How does a small protein grip a surface where charged, flexible arginines sit among leucines, alanines and threonines? Each kind of side chain asks for a different partner, and any polar group buried along the way must give up its water. That is the problem posed by this site on an HTH MarR-type domain-containing protein from Mycobacteriales, approached here with a helical minibinder of 65 residues. Every structure, and every gain, loss or neutral result, is computed rather than measured.

Target sequence: MPDDVDLARDLRPAITRLYLALRRRAPIAELSAAQSSALSTLLHHAPLRMGALAEREGIRMPTATALVDGLIKLDLVQRDADPDDRRAVIVDLTAQGRTVIETARRHRDDALAAALAQLSPDERDQLAAATPALANLFRHLETIPAATTTSTN

Starting binder: GPTKEDYDIVRDVLEDAKNDVKDLIKNSGGGNIEEAAEDLVEFHKRLLHLIFTDEQLEEMIETLL

Predicted structure:
């Protein structure tokens, strides 16, 4: 257990710095950061009710609505009726939204590949071997209850 | 103290927060703009707190502003 806490202290900033570097070097079109995050969430989880999107993004419902309204104006997102509940409205990507985010993902892969080329063969091998473990770590994190909305620390 | 890279990260995230709030104001269809702006700022602060302590952030933000 103490070794796990030490590893977490190292992993947390490393993962976050890598995410921010990728976000900066390969932005999704000319979207804002919050819009880009919402679009990525929809790629993996849509069709998705607005409240579920808000929960996944850690924002309140009116904020999620405003983000989605902006994405609808850009023709990247659409609202549809829930086929299982005609009164419910769900949010999904348009064909243009799918194209935009898939293009950005290829751009991010190119940026990562350029950075990987600067690493030693041993470092590249370590990252390749670690990738399934990172996927498993992510799955386990998804089972931990989300923190309630409190003041930042 | 914080490195040049640390200041670059904070500056970039602050710019992202500013742009999110600008887009919110531009695209507002009604509702509570103040509440939504707070959410977007907090969205970015949560990311920075994954790297930096409160003290480090206070120092860097004061320097960048």
């Amino acid at each position: 257990m103490p070794d796990d806490v030490d590893l977490a202290r190292d992993l947390r900033p490393a993962i976050t710095r890598l995410y921010l570097a990728l976000r900066r070097r390969a932005p999704i079109a000319e979207l804002s950061a919050a819009q880009s995050s919402a679009l990525s969430t929809l790629l993996h989880h849509a069709p998705l009710r607005m409240g579920a999107l808000a929960e996944r993004e850690g924002i309140r419902m009116p904020t999620a609505t405003a983000l989605v309204d902006g994405l609808i104006k850009l023709d990247l997102v659409q609202r549809d009726a829930d086929p299982d509940d005609r009164r419910a409205v769900i949010v999904d990507l348009t064909a243009q939204g799918r194209t935009v985010i898939e293009t950005a993902r290829r751009h991010r892969d190119d940026a990562l590949a350029a950075a990987l080329a600067q690493l030693s063969p041993d470092e590249r091998d370590q990252l390749a071997a670690a990738t399934p473990a990172l996927a498993n770590l992510f799955r386990h994190l998804e089972t931990i209850p989300a923190a309630t909305t409190t003041s930042t620390n | 103290g914080p490195t040049k890279e640390d200041y670059d990260i904070v500056r970039d995230v602050l710019e992202d927060a500013k742009n999110d709030v600008k887009d919110l104001i531009k695209n507002s269809g009604g509702g509570n703009i103040e509440e939504a702006a707070e959410d977007l700022v907090e969205f970015h602060k949560r990311l920075l707190h994954l790297i930096f302590t409160d003290e480090q952030l206070e120092e860097m933000i004061e320097t960048l502003l």

At the outset, the binder's first helix runs past target R17, L20, R23 and R24, while its second reaches from target T63 and R60 to T16 and R12. All changes are made in the binder.

## Trial 1: positions 5 and 50

With E5→D/L50→F, the predicted effect is negative. Binder E5 forms a salt bridge with target R17, but aspartate, one carbon shorter, makes no steady contact. F50 keeps the leucine's contacts with target R12 and T16, so the lost bridge is the likelier cause.

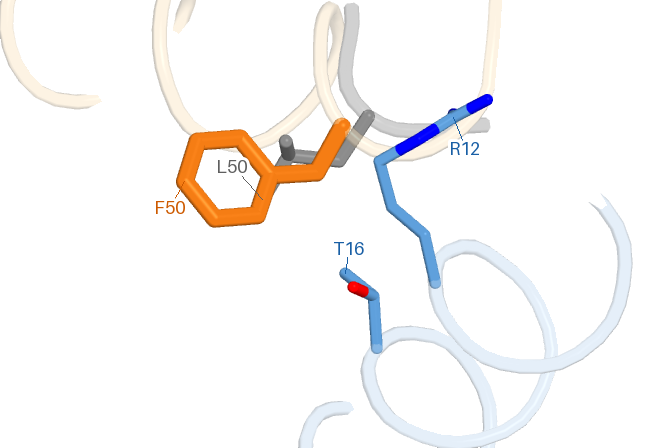
L50→F beside target R12 and T16, with the old side chain gray, the new one orange and target residues blue. Only one of the repeated predictions is pictured each time, with dashes for its possible hydrogen bonds; the description keeps to bonds found in a majority of the models.

## Trial 2: positions 39 and 40

The modelled interface deteriorates with D39→Q/L40→H. Glutamine preserves the hydrogen bonds to target T63 and the R60 backbone but has no charge for a salt bridge with R60. Histidine puts a more polar group against target T63. Binder E38 also loses its bridge to R60, and F43 leaves target A34 and S37, so the cost may be shared.

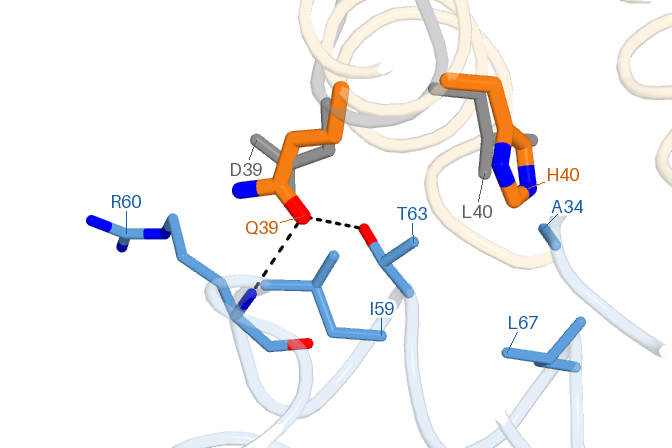
D39→Q/L40→H with target A34, I59, R60, T63 and L67.

## Trial 3: positions 6, 38 and 42

D6→E/E38→D/E42→P has a strongly negative predicted effect. E6 still pairs with target R17, though binder E5 no longer does, and the shorter D38 hardly reaches target R60. Position 42 has no steady target contact before or after, but proline lacks the backbone NH that a helix needs and may distort the second helix.

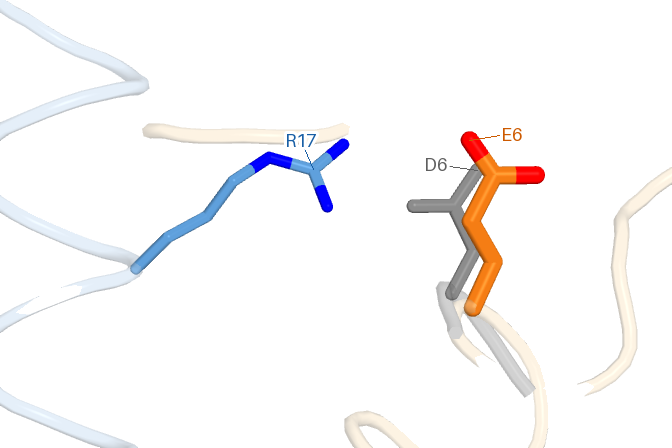
D6→E next to target R17.

## Trial 4: positions 12 and 50

After D12→E/L50→I, the modelled interface deteriorates sharply. E12 retains the salt bridge to target R24 but no longer lies against its side chain. I50 loses all of the leucine's hold on target R12 and T16, including a backbone hydrogen bond. Isoleucine branches close to the backbone and may fit poorly here.

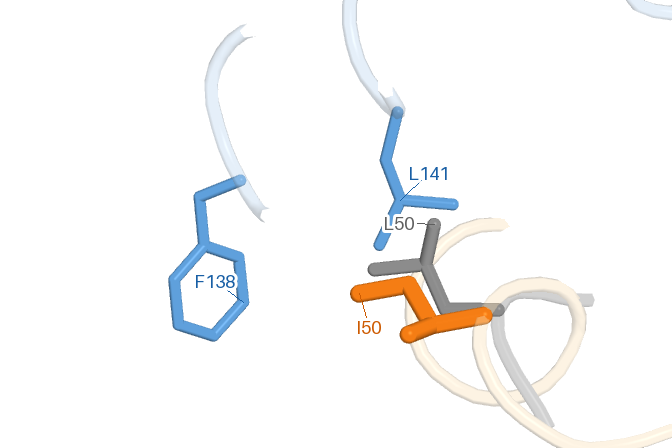
L50→I, with the old binder laid onto the new pose and target F138 and L141 drawn.

## Trial 5: positions 5, 42 and 47

The predicted effect of E5→I/E42→A/L47→M is negative. Methionine extends the leucine's contact with target Y19 to T16 and L20, and A42 stays clear of the target. Isoleucine, however, cannot replace the salt bridge from binder E5 to target R17, and binder R46 loses its hydrogen bond to the target E57 backbone. These polar losses may outweigh the extra packing.

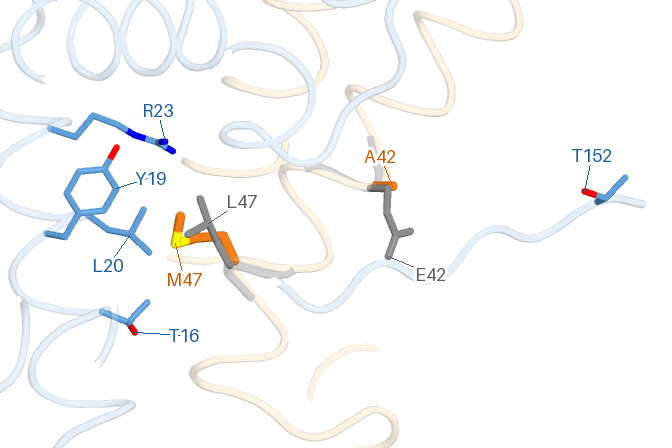
L47→M/E42→A with target T16, Y19, L20 and R23.

## Trial 6: positions 43 and 50

With F43→Y/L50→N, the modelled interface improves. Asparagine is similar to leucine in size and keeps its contacts with target R12 and T16, while its amide adds a hydrogen bond to T16. The ring at 43 shifts from target A34 and S37 to I59, and binder D23 gains a hydrogen bond to the target S32 backbone. Either change could be responsible, and both carry forward in the best design so far.

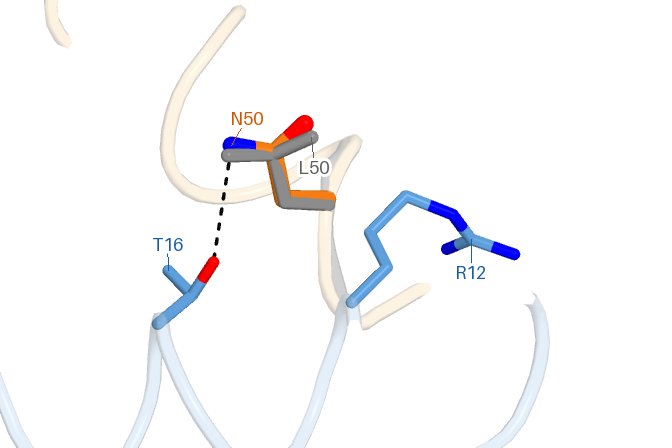
L50→N beside target R12 and T16.

## Trial 7: positions 20, 35 and 51

D20→E/E35→D/I51→L makes the modelled interface deteriorate badly. Binder D20 hydrogen-bonds to target S32 and the backbone of A33 and A34, a typical way for a short carboxylate to cap a helix. The longer glutamate loses the A33 bond, and binder D23 loses its bond to the S32 backbone. D35 gains a backbone hydrogen bond to target R60 and L51 keeps the isoleucine's partners, so suspicion falls on position 20.

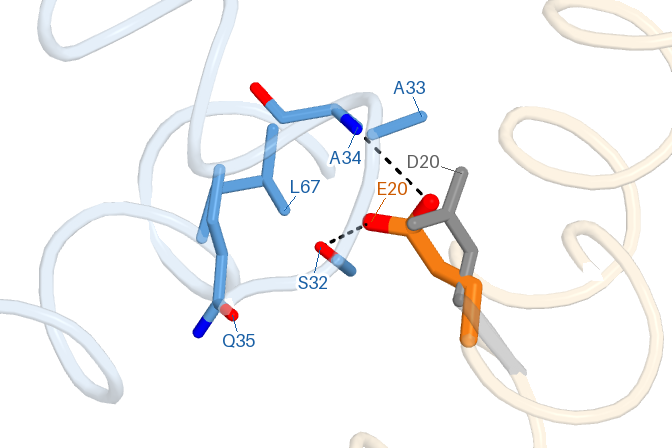
D20→E among target S32, A33, A34, Q35 and L67.

## Trial 8: positions 19 and 57

For N19→D/L57→I, the predicted effect is neutral. Either residue at 19 only grazes target S32, and position 57, on the third helix, has no steady contact with the target. Binder L40 slips off target A34 at no apparent cost. Neither change is kept.

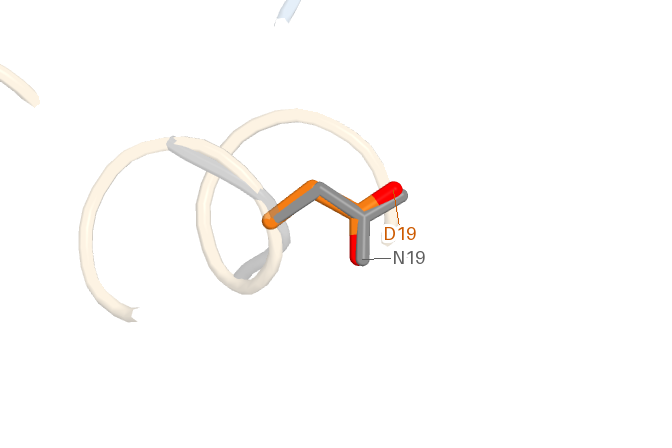
N19→D, with no target residue close enough to be drawn.

## Trial 9: positions 6 and 47

D6→H/L47→T has a negative predicted effect. Histidine turns the salt bridge with target R17 into a hydrogen bond. Threonine touches target L20 instead of Y19, bringing a hydroxyl into a fairly greasy spot, and binder N50 loses its hydrogen bond to target T16. Any of these could contribute.

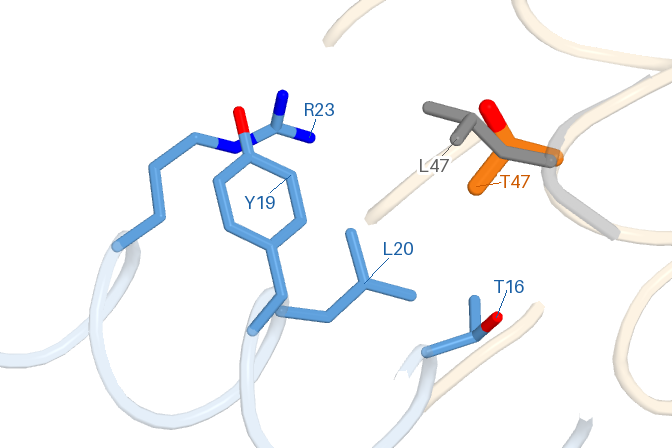
L47→T with target T16, Y19, L20 and R23.

## Trial 10: positions 23, 39 and 50

The modelled interface holds about level under D23→T/D39→N/N50→L. T23 still touches target S32 but drops the hydrogen bonds, and L50 drops the one to target T16. N39 reproduces the aspartate's hydrogen bonds to target T63 and the R60 backbone, suggesting that shape matters more than charge there in this design. The earlier residues stay.

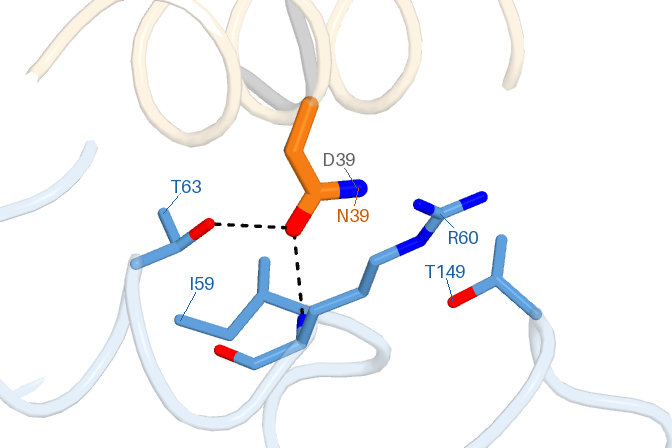
D39→N with target I59, R60 and T63.

## Trial 11: positions 50, 51 and 52

N50→L/I51→L/F52→Q is negative in its predicted effect. L50 again lacks the hydrogen bond to target T16. L51 keeps target P13 and T16 but lets go of R17, and Q52 loses the phenylalanine's faint touch on that arginine. Since L50 was tolerated in trial 10, thinner cover over target R17 is a plausible cause.

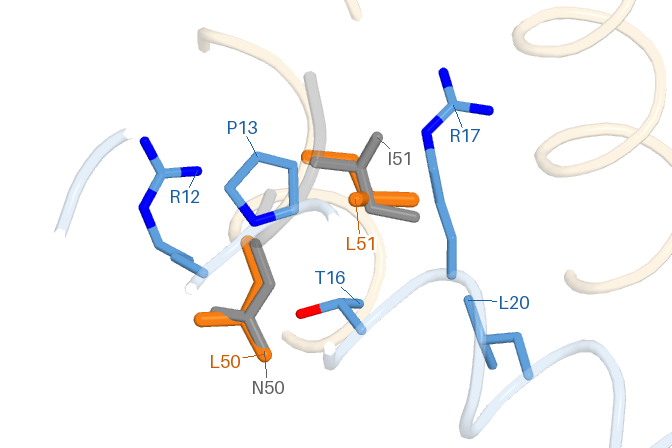
I51→L/N50→L with target R12, P13, T16, R17 and L20.

## Trial 12: positions 24, 35 and 47

With L24→F/E35→R/L47→K, the predicted effect is strongly negative. R35 lands near target R60, and K47 leaves target Y19 to sit near R23. Both put positive charge beside positive charge, and that repulsion probably overwhelms any benefit from F24, which touches target T63 as well as A66.

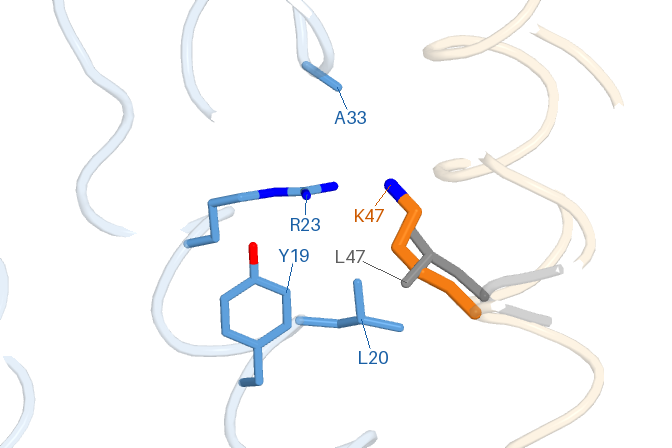
L47→K with target Y19, L20, R23 and A33.

## Trial 13: positions 23, 24 and 47

D23→V/L24→V/L47→I has a positive predicted effect. Valine at 23 trades hydrogen bonds with target S32 for contact with Q35 and L67, perhaps helping because a nonpolar group is cheaper to bury than a carboxylate. The smaller V24 only brushes target A66, while binder N27 gains a hydrogen bond to target K73 and N32 meets target P62.

I47 moves from target Y19 to L20. Methionine and threonine also reached L20 in designs that fared worse, so that contact alone cannot explain the gain. All three changes join the best design so far.

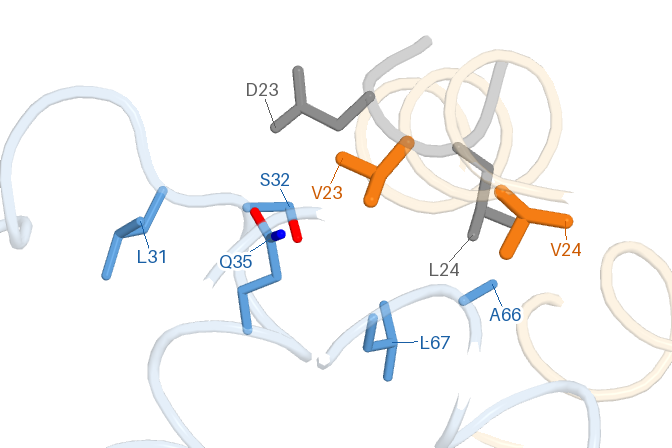
D23→V/L24→V with target L31, S32, Q35, A66 and L67.

## Trial 14: positions 9, 35 and 46

The modelled interface deteriorates after I9→A/E35→Y/R46→Q. Alanine no longer reaches target R17, and binder E5 loses its bridge to that residue. Y35 touches target P62 and hydrogen-bonds to R60 but gives up the glutamate's salt bridge. Q46 loses the hydrogen bond to the target G58 backbone. With losses at three sites, none can be singled out.

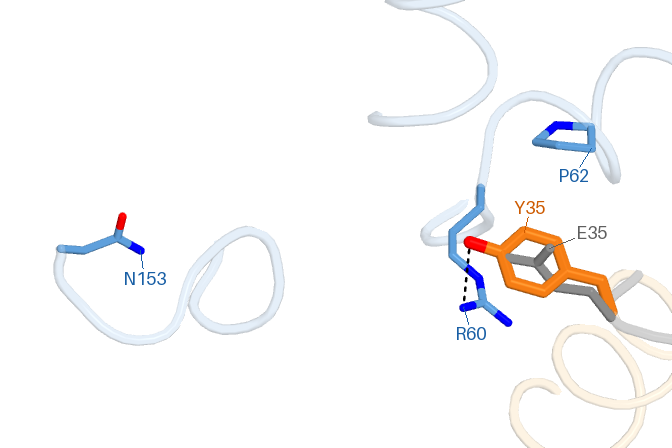
E35→Y beside target R60 and P62.

## Trial 15: positions 32, 33 and 36

N32→G/I33→A/A36→L leaves the modelled interface essentially unchanged. Glycine gives up contact with target P62, but the larger L36 picks it up while keeping target T63. Position 33 has no steady target contact either way, and binder E35 loses its salt bridge to target R60. Gains and losses may cancel, and nothing is carried forward.

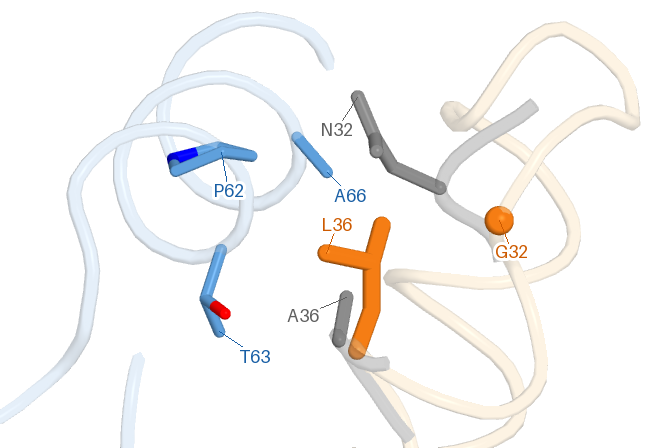
A36→L/N32→G with target P62, T63 and A66.

## Trial 16: positions 6, 12 and 36

The predicted effect of D6→Y/D12→S/A36→L is close to neutral. Y6 and S12 forfeit salt bridges to target R17 and R24, and binder I9 comes away from R17, while L36 again spans target P62 and T63. The contacts do not explain why these losses cost so little. The changes are not adopted.

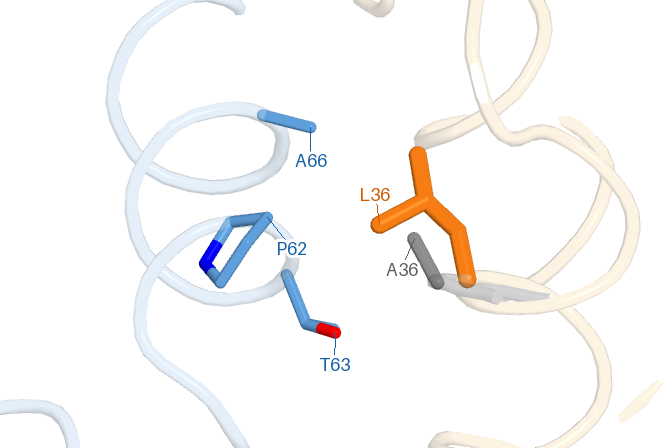
A36→L with target P62, T63 and A66.

## What this target wants

The best design overall comes from trial 13 and carries D23→V/L24→V/F43→Y/L47→I/L50→N. Its modelled interface is confidently predicted and much improved over the start.

Final binder: GPTKEDYDIVRDVLEDAKNDVKVVIKNSGGGNIEEAAEDLVEYHKRILHNIFTDEQLEEMIETLL

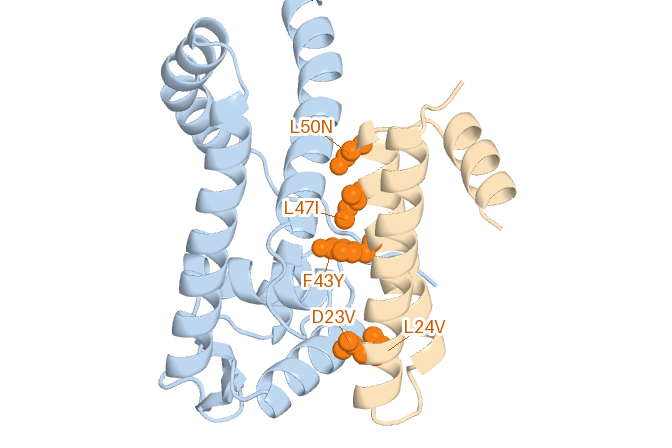
The final complex, with the target pale blue, the binder pale orange and side chains that differ from the start as orange spheres.

The predictions favor acidic side chains facing the target's arginines: binder E5 and D6 at R17, D16 at R23 and R24, and E35 and D39 at R60. Every design that loses the E5 bridge fares worse, whereas the bridges from D6 and D12 appear more expendable. Short polar groups suit the target's exposed backbone, with binder D20 at the start of the A33–A34 helix and aspartate or asparagine at 39 beside R60 and T63.

Between these anchors, the predictions favor nonpolar contact: binder V13 and I47 at target L20, V23 and L40 at target L67, Y43 at target I59, and I9 and I51 at target R17. Position 50 accommodates asparagine or leucine against target R12 and T16.

Because changes came in groups, the warnings are inferences. The predictions argue against positive charge at binder positions 35 and 47, proline within the second helix, isoleucine at 50 and a longer acid at 20.